Fitting a nanobody to a NIPSNAP domain-containing protein

The surface our nanobody covers runs from a charged helix, through a largely nonpolar loop, to strands bearing a lysine and a histidine. It belongs to a NIPSNAP domain-containing protein from Flavobacteriaceae. All structures and binding effects here are computed rather than measured, and may be mistaken.

The target sequence: MKIFVSILTCFLFTISGLYAQEEMKAEKYENPQWYWIVKIDFAPGKMNRAKEIIEDYFMKASEDAATPMPKMALDMTSGEYDMLVVWHMKDGIEGMNWKTSPDDVKWFQSMTKIAGSPEKAQEILNEYESYIIGSEADLGRMAW

The starting nanobody: EVQLVESGGGLVQAGGSLRLSCVASGIDIEFNRLAWYRQPPGNERDWVATIRDDDTDYADSVKGRFTVSRDNAKNTLYLQMNSLEPEDTATYYCWDFDNAIWGQGTLVTVSS

Modelled complex:
Amino acid sequence: MKIFVSILTCFLFTISGLYAQEEMKAEKYENPQWYWIVKIDFAPGKMNRAKEIIEDYFMKASEDAATPMPKMALDMTSGEYDMLVVWHMKDGIEGMNWKTSPDDVKWFQSMTKIAGSPEKAQEILNEYESYIIGSEADLGRMAW
Amino acid sequence: EVQLVESGGGLVQAGGSLRLSCVASGIDIEFNRLAWYRQPPGNERDWVATIRDDDTDYADSVKGRFTVSRDNAKNTLYLQMNSLEPEDTATYYCWDFDNAIWGQGTLVTVSS
Repeated sequence: MKIFVSILTCFLFTISGLYAQEEMKAEKYENPQWYWIVKIDFAPGKMNRAKEIIEDYFMKASEDAATPMPKMALDMTSGEYDMLVVWHMKDGIEGMNWKTSPDDVKWFQSMTKIAGSPEKAQEILNEYESYIIGSEADLGRMAW
Repeated sequence: EVQLVESGGGLVQAGGSLRLSCVASGIDIEFNRLAWYRQPPGNERDWVATIRDDDTDYADSVKGRFTVSRDNAKNTLYLQMNSLEPEDTATYYCWDFDNAIWGQGTLVTVSS
């Protein structure tokens, strides 16, 4: 289900029209910075083990492969979700065209090395994913 | 433009010391995960050291000889390299995990 756009967006349209009393020109954002925002809900009692996997495997693999880590990772102390994670999208929206990105390939190769085999690496990924009972992902662009 | 710029590389005798700098512009690096990597001639880029806040970690090959640090007021990451060996010869790069950006590299040559 898509999140409904608020009435505030309609106000911004109206305000923009008012301020554009001079001739309007089409404009794109100059060097937009996009972020992938993920909110995660973990199965009861599994958050500590999920964090161990992130620390001992996922982050170590990122070090070995020189692949990105989240710009922000928060333990949520209120609301519906346990964790909020923000990824800077270095390739912007175009990065979403990858089914498997070059970074994913390098990262999984490093996971294989750290875990001892591709099968063990996959088992760790499957274990982590089994702990996720809900998630939500959104796109955001840097406002200013 | 967001940039990382390394400097301080050069030719040094085995047993010597060298300090590399990585100056960031267009971003603040205060809370970021930052790292040094090196690429020996004809080889792949290898992890050297990582710093976040006061937490540091090092590759086994450099532990006890190299120290990563930063000066947040100067927006600069450092790598102090002591007891240099010919095997440390490489182009050294700084990396920001949080923003996914590389510096251009600075060459270190250690002669025997």

Numbering is sequential along each chain and follows no antibody scheme. Every step mutates the reference, meaning the best nanobody so far.

Do R to K at position 33 and F to K at position 97 compromise binding? R33, in CDR1, rests on target M69 and hydrogen-bonds to the backbone of target P70. F97, in CDR3, lies against target E63 and M69, pairing its backbone with the latter's. Yes, predicted binding suffers badly. No reliable pose emerges, perhaps because a flexible, charged lysine cannot replace a ring against methionine, though either mutation could be responsible.

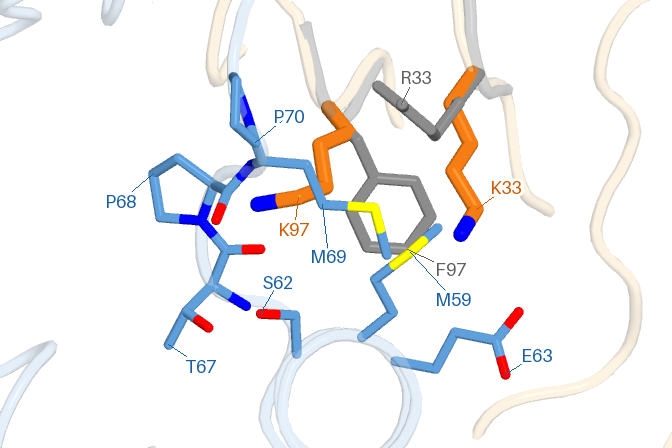
Mutations to K33 and K97 overlaid near target E63, M69 and P70, with old side chains gray, new ones orange and target residues blue. The close-ups each come from a single predicted structure, whose polar contacts are dashed; some don't hold up in repeat predictions, and the text doesn't count them.

What is the impact of R to P at position 33, D to L at 57, D to T at 98 and A to V at 100? Besides R33's loop contacts, these involve D57's salt bridge from CDR2 to target K60, D98's contact with target K71, and A100's with target P68 and K90. Predicted binding strength falls sharply. The variant cannot be placed with confidence; proline may distort CDR1, and leucine cannot form a salt bridge.

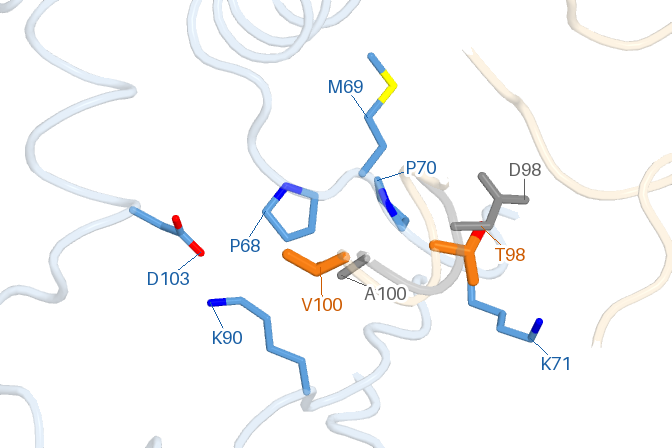
Mutations to T98 and V100 overlaid near target P68, K71 and K90.

How would you rate R to F at position 33 with W to F at 95? R33 meets target M69, while W95 in CDR3 covers target A66 and T67. Harmful, the prediction says. The nanobody docks differently, with F33 against target T112, K113 and G116, and F95 against target Q109. That tells us little about how either ring suits the original site.

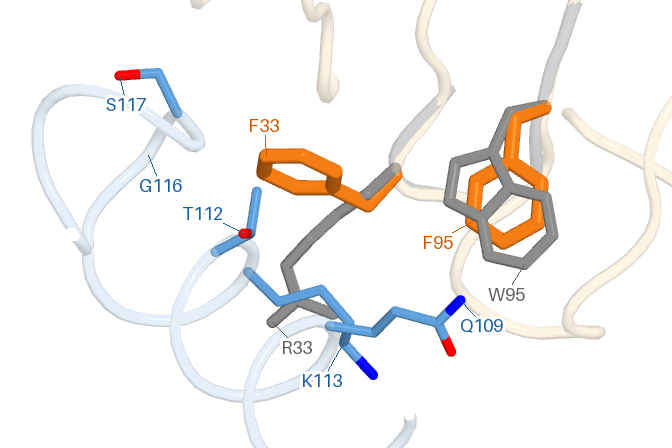
Mutations to F33 and F95 near target Q109, T112, K113 and G116, with the old binder overlaid.

Would a variant with D to S at position 57 and F to Y at 97 be preferred? D57 pairs with target K60, and F97 lies on target E63 and M69. No, the reference is expected to bind better. Y97 keeps the phenylalanine's contacts, whereas S57 only grazes target E63. The missing salt bridge is a plausible cause, although the added hydroxyl may also cost something.

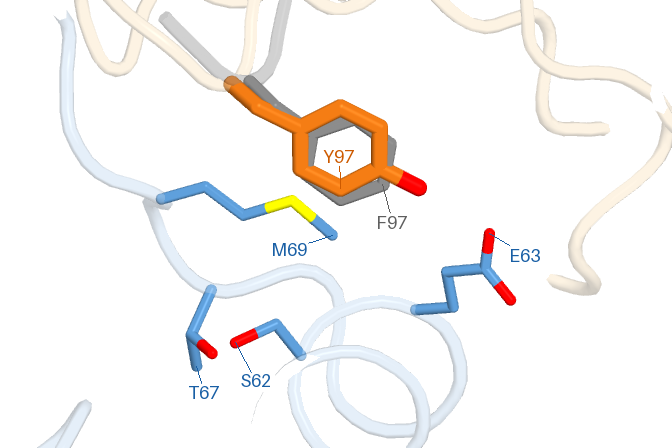
The mutation to Y97 beside target E63 and M69.

Do F to K at position 97 and N to Y at 99 strengthen binding? F97 sits on target E63 and M69, and N99 hydrogen-bonds to target K71 and, through a backbone contact, H88. No, computed binding gets much weaker. There is no dependable pose to inspect, but losing the ring and crowding a polar site could both contribute.

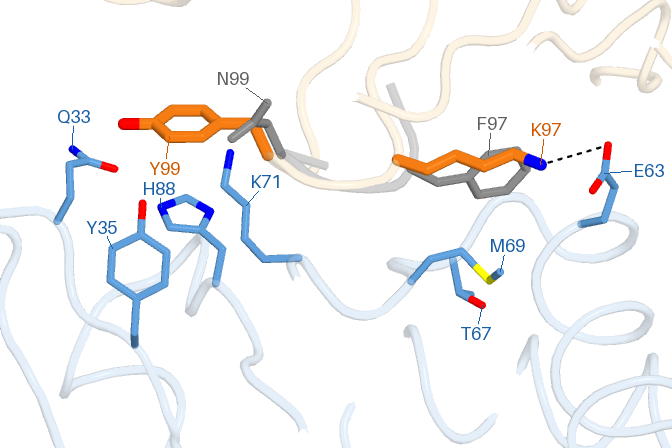
Mutations to K97 and Y99 near target E63, M69, K71 and H88.

With R to L at position 33 and W to Y at 95, is the nanobody a tighter or a looser binder? R33 touches target M69 and P70, and W95 target A66 and T67. Looser, as modelled. The pose shifts, putting L33 on target K113 and G116, with Y95 just brushing target Q109. The bridge to target K60 goes, as do the contacts of T50 and F97 with target E63. The original pair may help position the whole nanobody.

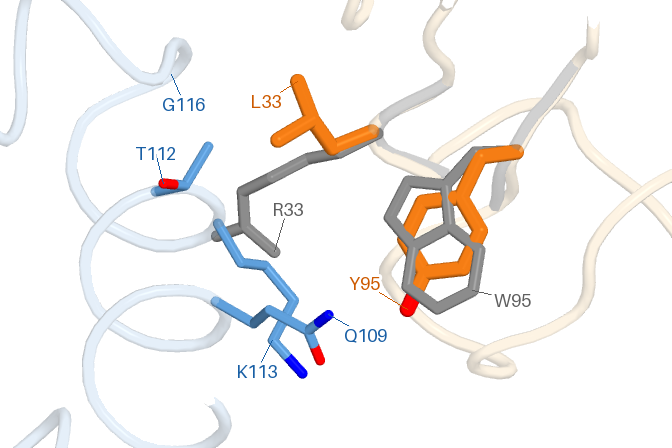
Mutations to L33 and Y95 near target Q109, K113 and G116, with the old binder overlaid.

Do T to E at position 50 and W to F at 95 compromise binding? T50, in CDR2, hydrogen-bonds to target E63, and W95 covers target A66 and T67. They don't; they are predicted to strengthen it, and this variant becomes the reference. F95 keeps target A66, while E50 lies against target E63 despite their like charges, which hardly explains a gain. The benefit may arise elsewhere: N32 now hydrogen-bonds to target K71, D98 forms a salt bridge with it, and N99 exchanges its backbone hydrogen bond with target H88 for another hydrogen bond to that residue.

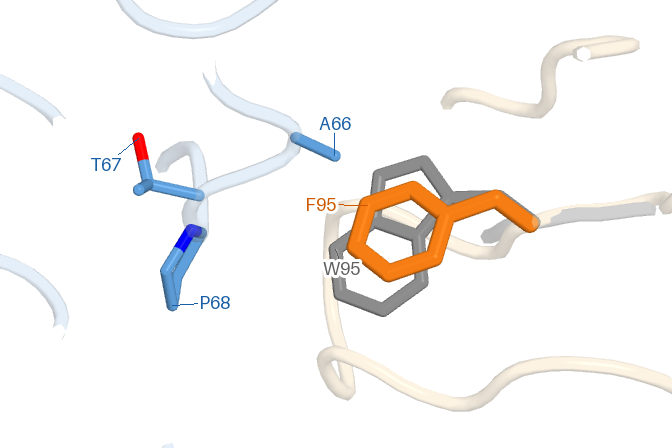
The mutation to F95 beside target A66, T67 and P68.

What happens with F to W at position 95 and D to Q at 98? F95 rests on target A66, and D98 pairs with target K71. Predicted binding strength drops steeply, leaving no trustworthy pose. With E50 present, the nanobody may depend on the smaller ring, the salt bridge or both.

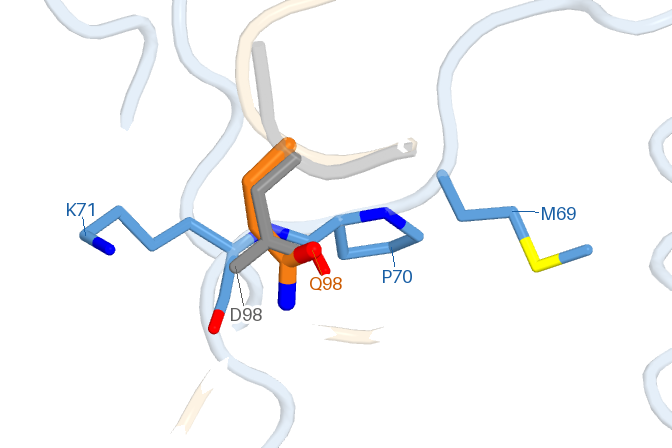
The mutation to Q98 overlaid near target M69, P70 and K71.

How should we rate R to L at position 33 with E to D at 50? R33 leans on target M69, and E50 on target E63. Very harmful, by prediction. No convincing complex forms, so we can only suppose that leucine lacks useful polarity or that the shorter acid holds its charge awkwardly near target E63.

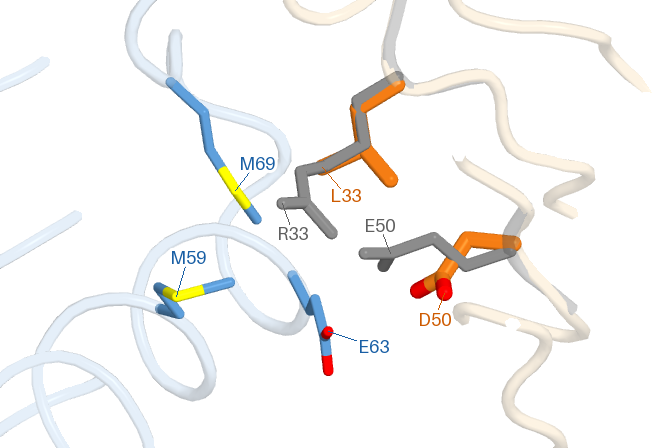
Mutations to L33 and D50 overlaid near target M59, E63 and M69.

Would you prefer a variant with N to Q at position 32 and R to Y at 33? In CDR1, N32 hydrogen-bonds to target K71 and R33 contacts target M69. The reference is predicted to bind far better. The variant's placement is uncertain, so contacts cannot tell us why.

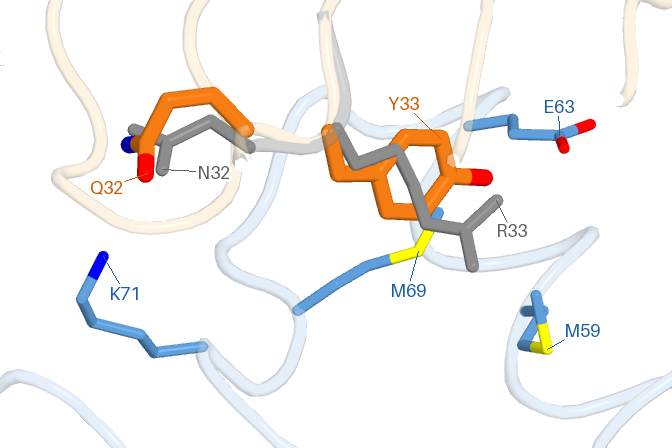
Mutations to Q32 and Y33 overlaid near target E63, M69 and K71.

Do N to T at position 32 and N to D at 99 strengthen binding? These asparagines hydrogen-bond to target K71 and H88, respectively. Yes, modelled binding strengthens, and both mutations enter the reference. T32 makes no lasting contact, but D99 rests against target H88, hydrogen-bonds to it and takes over the salt bridge to target K71 from D98. One carboxylate serving both strand residues may outweigh what is lost.

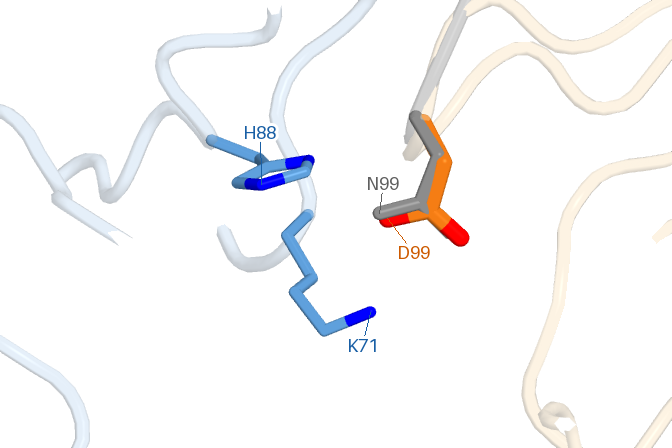
The mutation to D99 beside target K71 and H88.

Is binding tighter or looser after E to D at position 50, F to N at 97, D to F at 98 and D to Q at 99? E50 touches target E63, F97 target E63 and M69, D98 target K71, and D99 target K71 and H88. Much looser, the computation says, with no settled pose. Removing the ring at 97 and both CDR3 acids probably spoils the match to loop and strands alike.

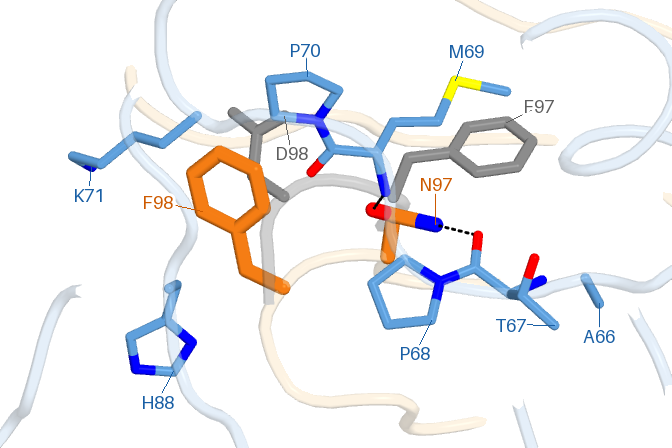
Mutations to N97 and F98 near target M69, P70 and K71.

Do F to L at position 95, F to L at 97, D to P at 98 and D to S at 99 compromise binding? The rings cover target A66, E63 and M69, and the acids meet target K71 and H88. Yes, predicted binding is severely compromised, and no pose is credible. Leucine lacks a flat face, proline restricts the backbone and serine has no charge; any of these might matter.

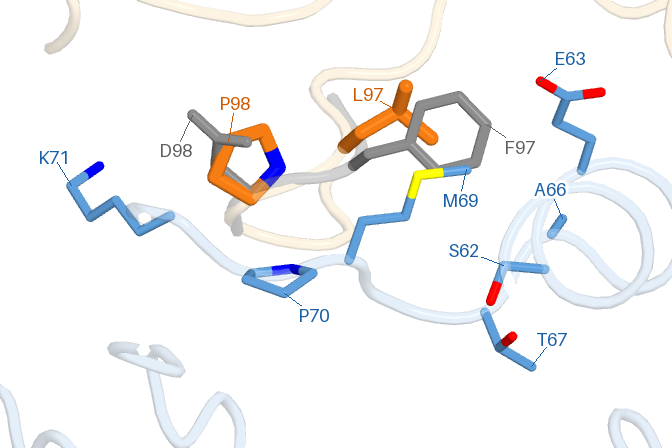
Mutations to L97 and P98 overlaid near target E63, M69 and K71.

What is the effect of E to L at position 50, D to E at 57, F to Y at 95 and D to S at 99? In order, the old residues engage target E63, K60, A66, and K71 with H88. Computed binding strength decreases greatly. Yet L50 still touches target E63, E57 still bridges to target K60, and Y95 adds a hydrogen bond to the backbone of target A66. However, S99 has no stable partner, and F97 loses its backbone pairing with target M69. These losses may dominate, even though D98 picks up bonds to target K71 and H88.

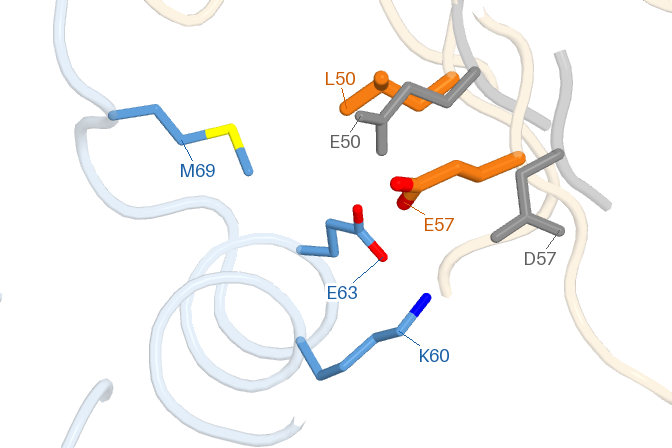
Mutations to L50 and E57 near target K60, E63 and M69.

How would you rate T to Q at position 32, R to H at 33, E to T at 50 and D to Q at 98? T32 has no regular partner, while the others touch target M69, E63 and K71, respectively. Beneficial, by prediction, and all four join the reference. Q32 skims target K71, H33 keeps target M69, T50 regains its hydrogen bond to target E63, and Q98 lies on target K71 and bonds to its backbone. The nanobody's R52 also gains a salt bridge to target E55. Replacing repulsion with a hydrogen bond plausibly helps, and Q98 may be affordable now that D99 supplies the charge, but no mutation is tested alone.

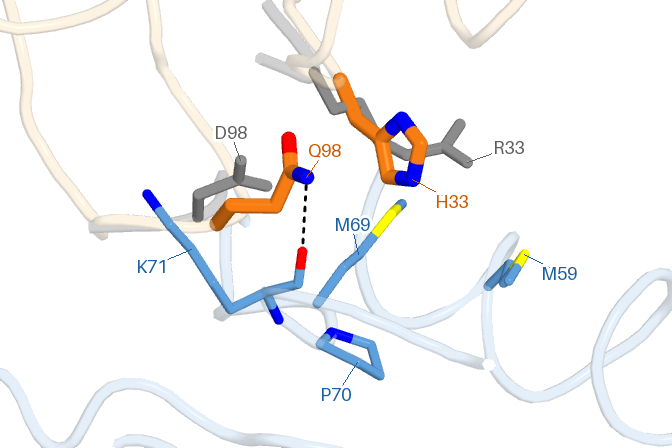
Mutations to H33 and Q98 near target M69, P70 and K71.

Would R to K at position 52, F to K at 97, D to Y at 99 and A to K at 100 give a preferable variant? R52 pairs with target E55, F97 covers target E63 and M69, D99 holds target K71 and H88, and A100 touches target K90. No, the reference is expected to bind far better. No clear pose is found, possibly because the ring at 97 is gone and a now positive CDR3 would face target K71 and K90.

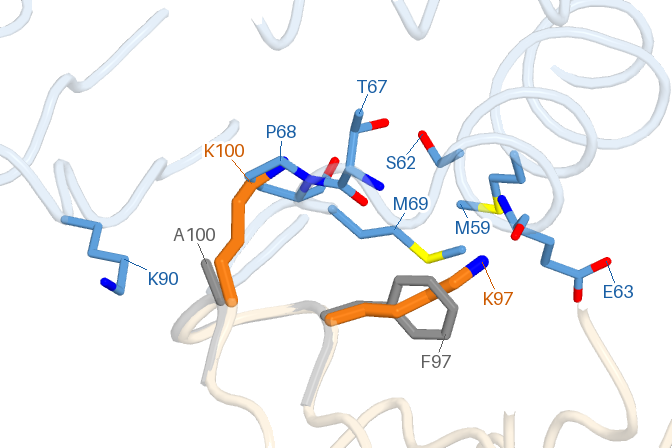
Mutations to K97 and K100 overlaid near target E63, M69 and K90.

The best design overall is therefore the reference we now hold, predicted to bind far better than the start and modelled in a confident pose. It carries N to Q at position 32, R to H at 33, W to F at 95, D to Q at 98 and N to D at 99, with position 50 back at threonine.

Its sequence: EVQLVESGGGLVQAGGSLRLSCVASGIDIEFQHLAWYRQPPGNERDWVATIRDDDTDYADSVKGRFTVSRDNAKNTLYLQMNSLEPEDTATYYCFDFQDAIWGQGTLVTVSS

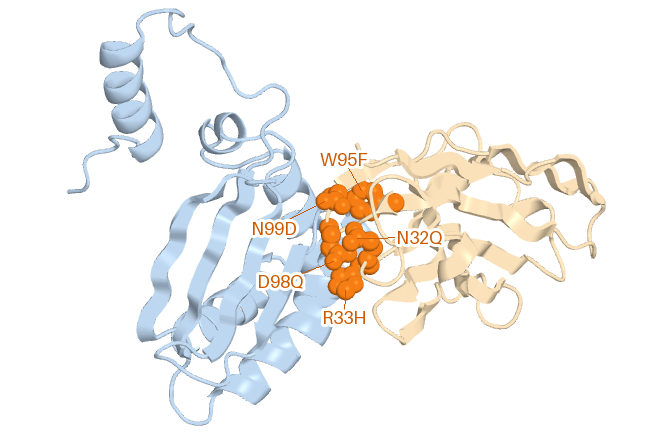
The whole final complex, with the target pale blue, the nanobody pale orange and side chains that differ from the start as orange spheres.

So what does this target want? Since mutations always come in groups, the answer is an inference. On the target's loop, the predictions favor rings: F97 and H33 against target M69, with F97's backbone paired to it, and F95 with framework Y37 and W102 around target A66. At the strands they favor a short acid at 99 for target K71 and H88, with polar Q98 alongside and small A100 by target K90. Along the helix they favor complementary charges, R52 for target E55 and D57 for target K60, while T50 offers target E63 a hydroxyl and W47 lies against it.

The predictions disfavor every combination that replaces F97 or D57, removes the acid at 99 once it is there, or puts anything tried besides arginine or histidine at 33. They also favor judging a side chain together with its neighbors, since F95 and Q98 each appear in both a losing and a winning variant.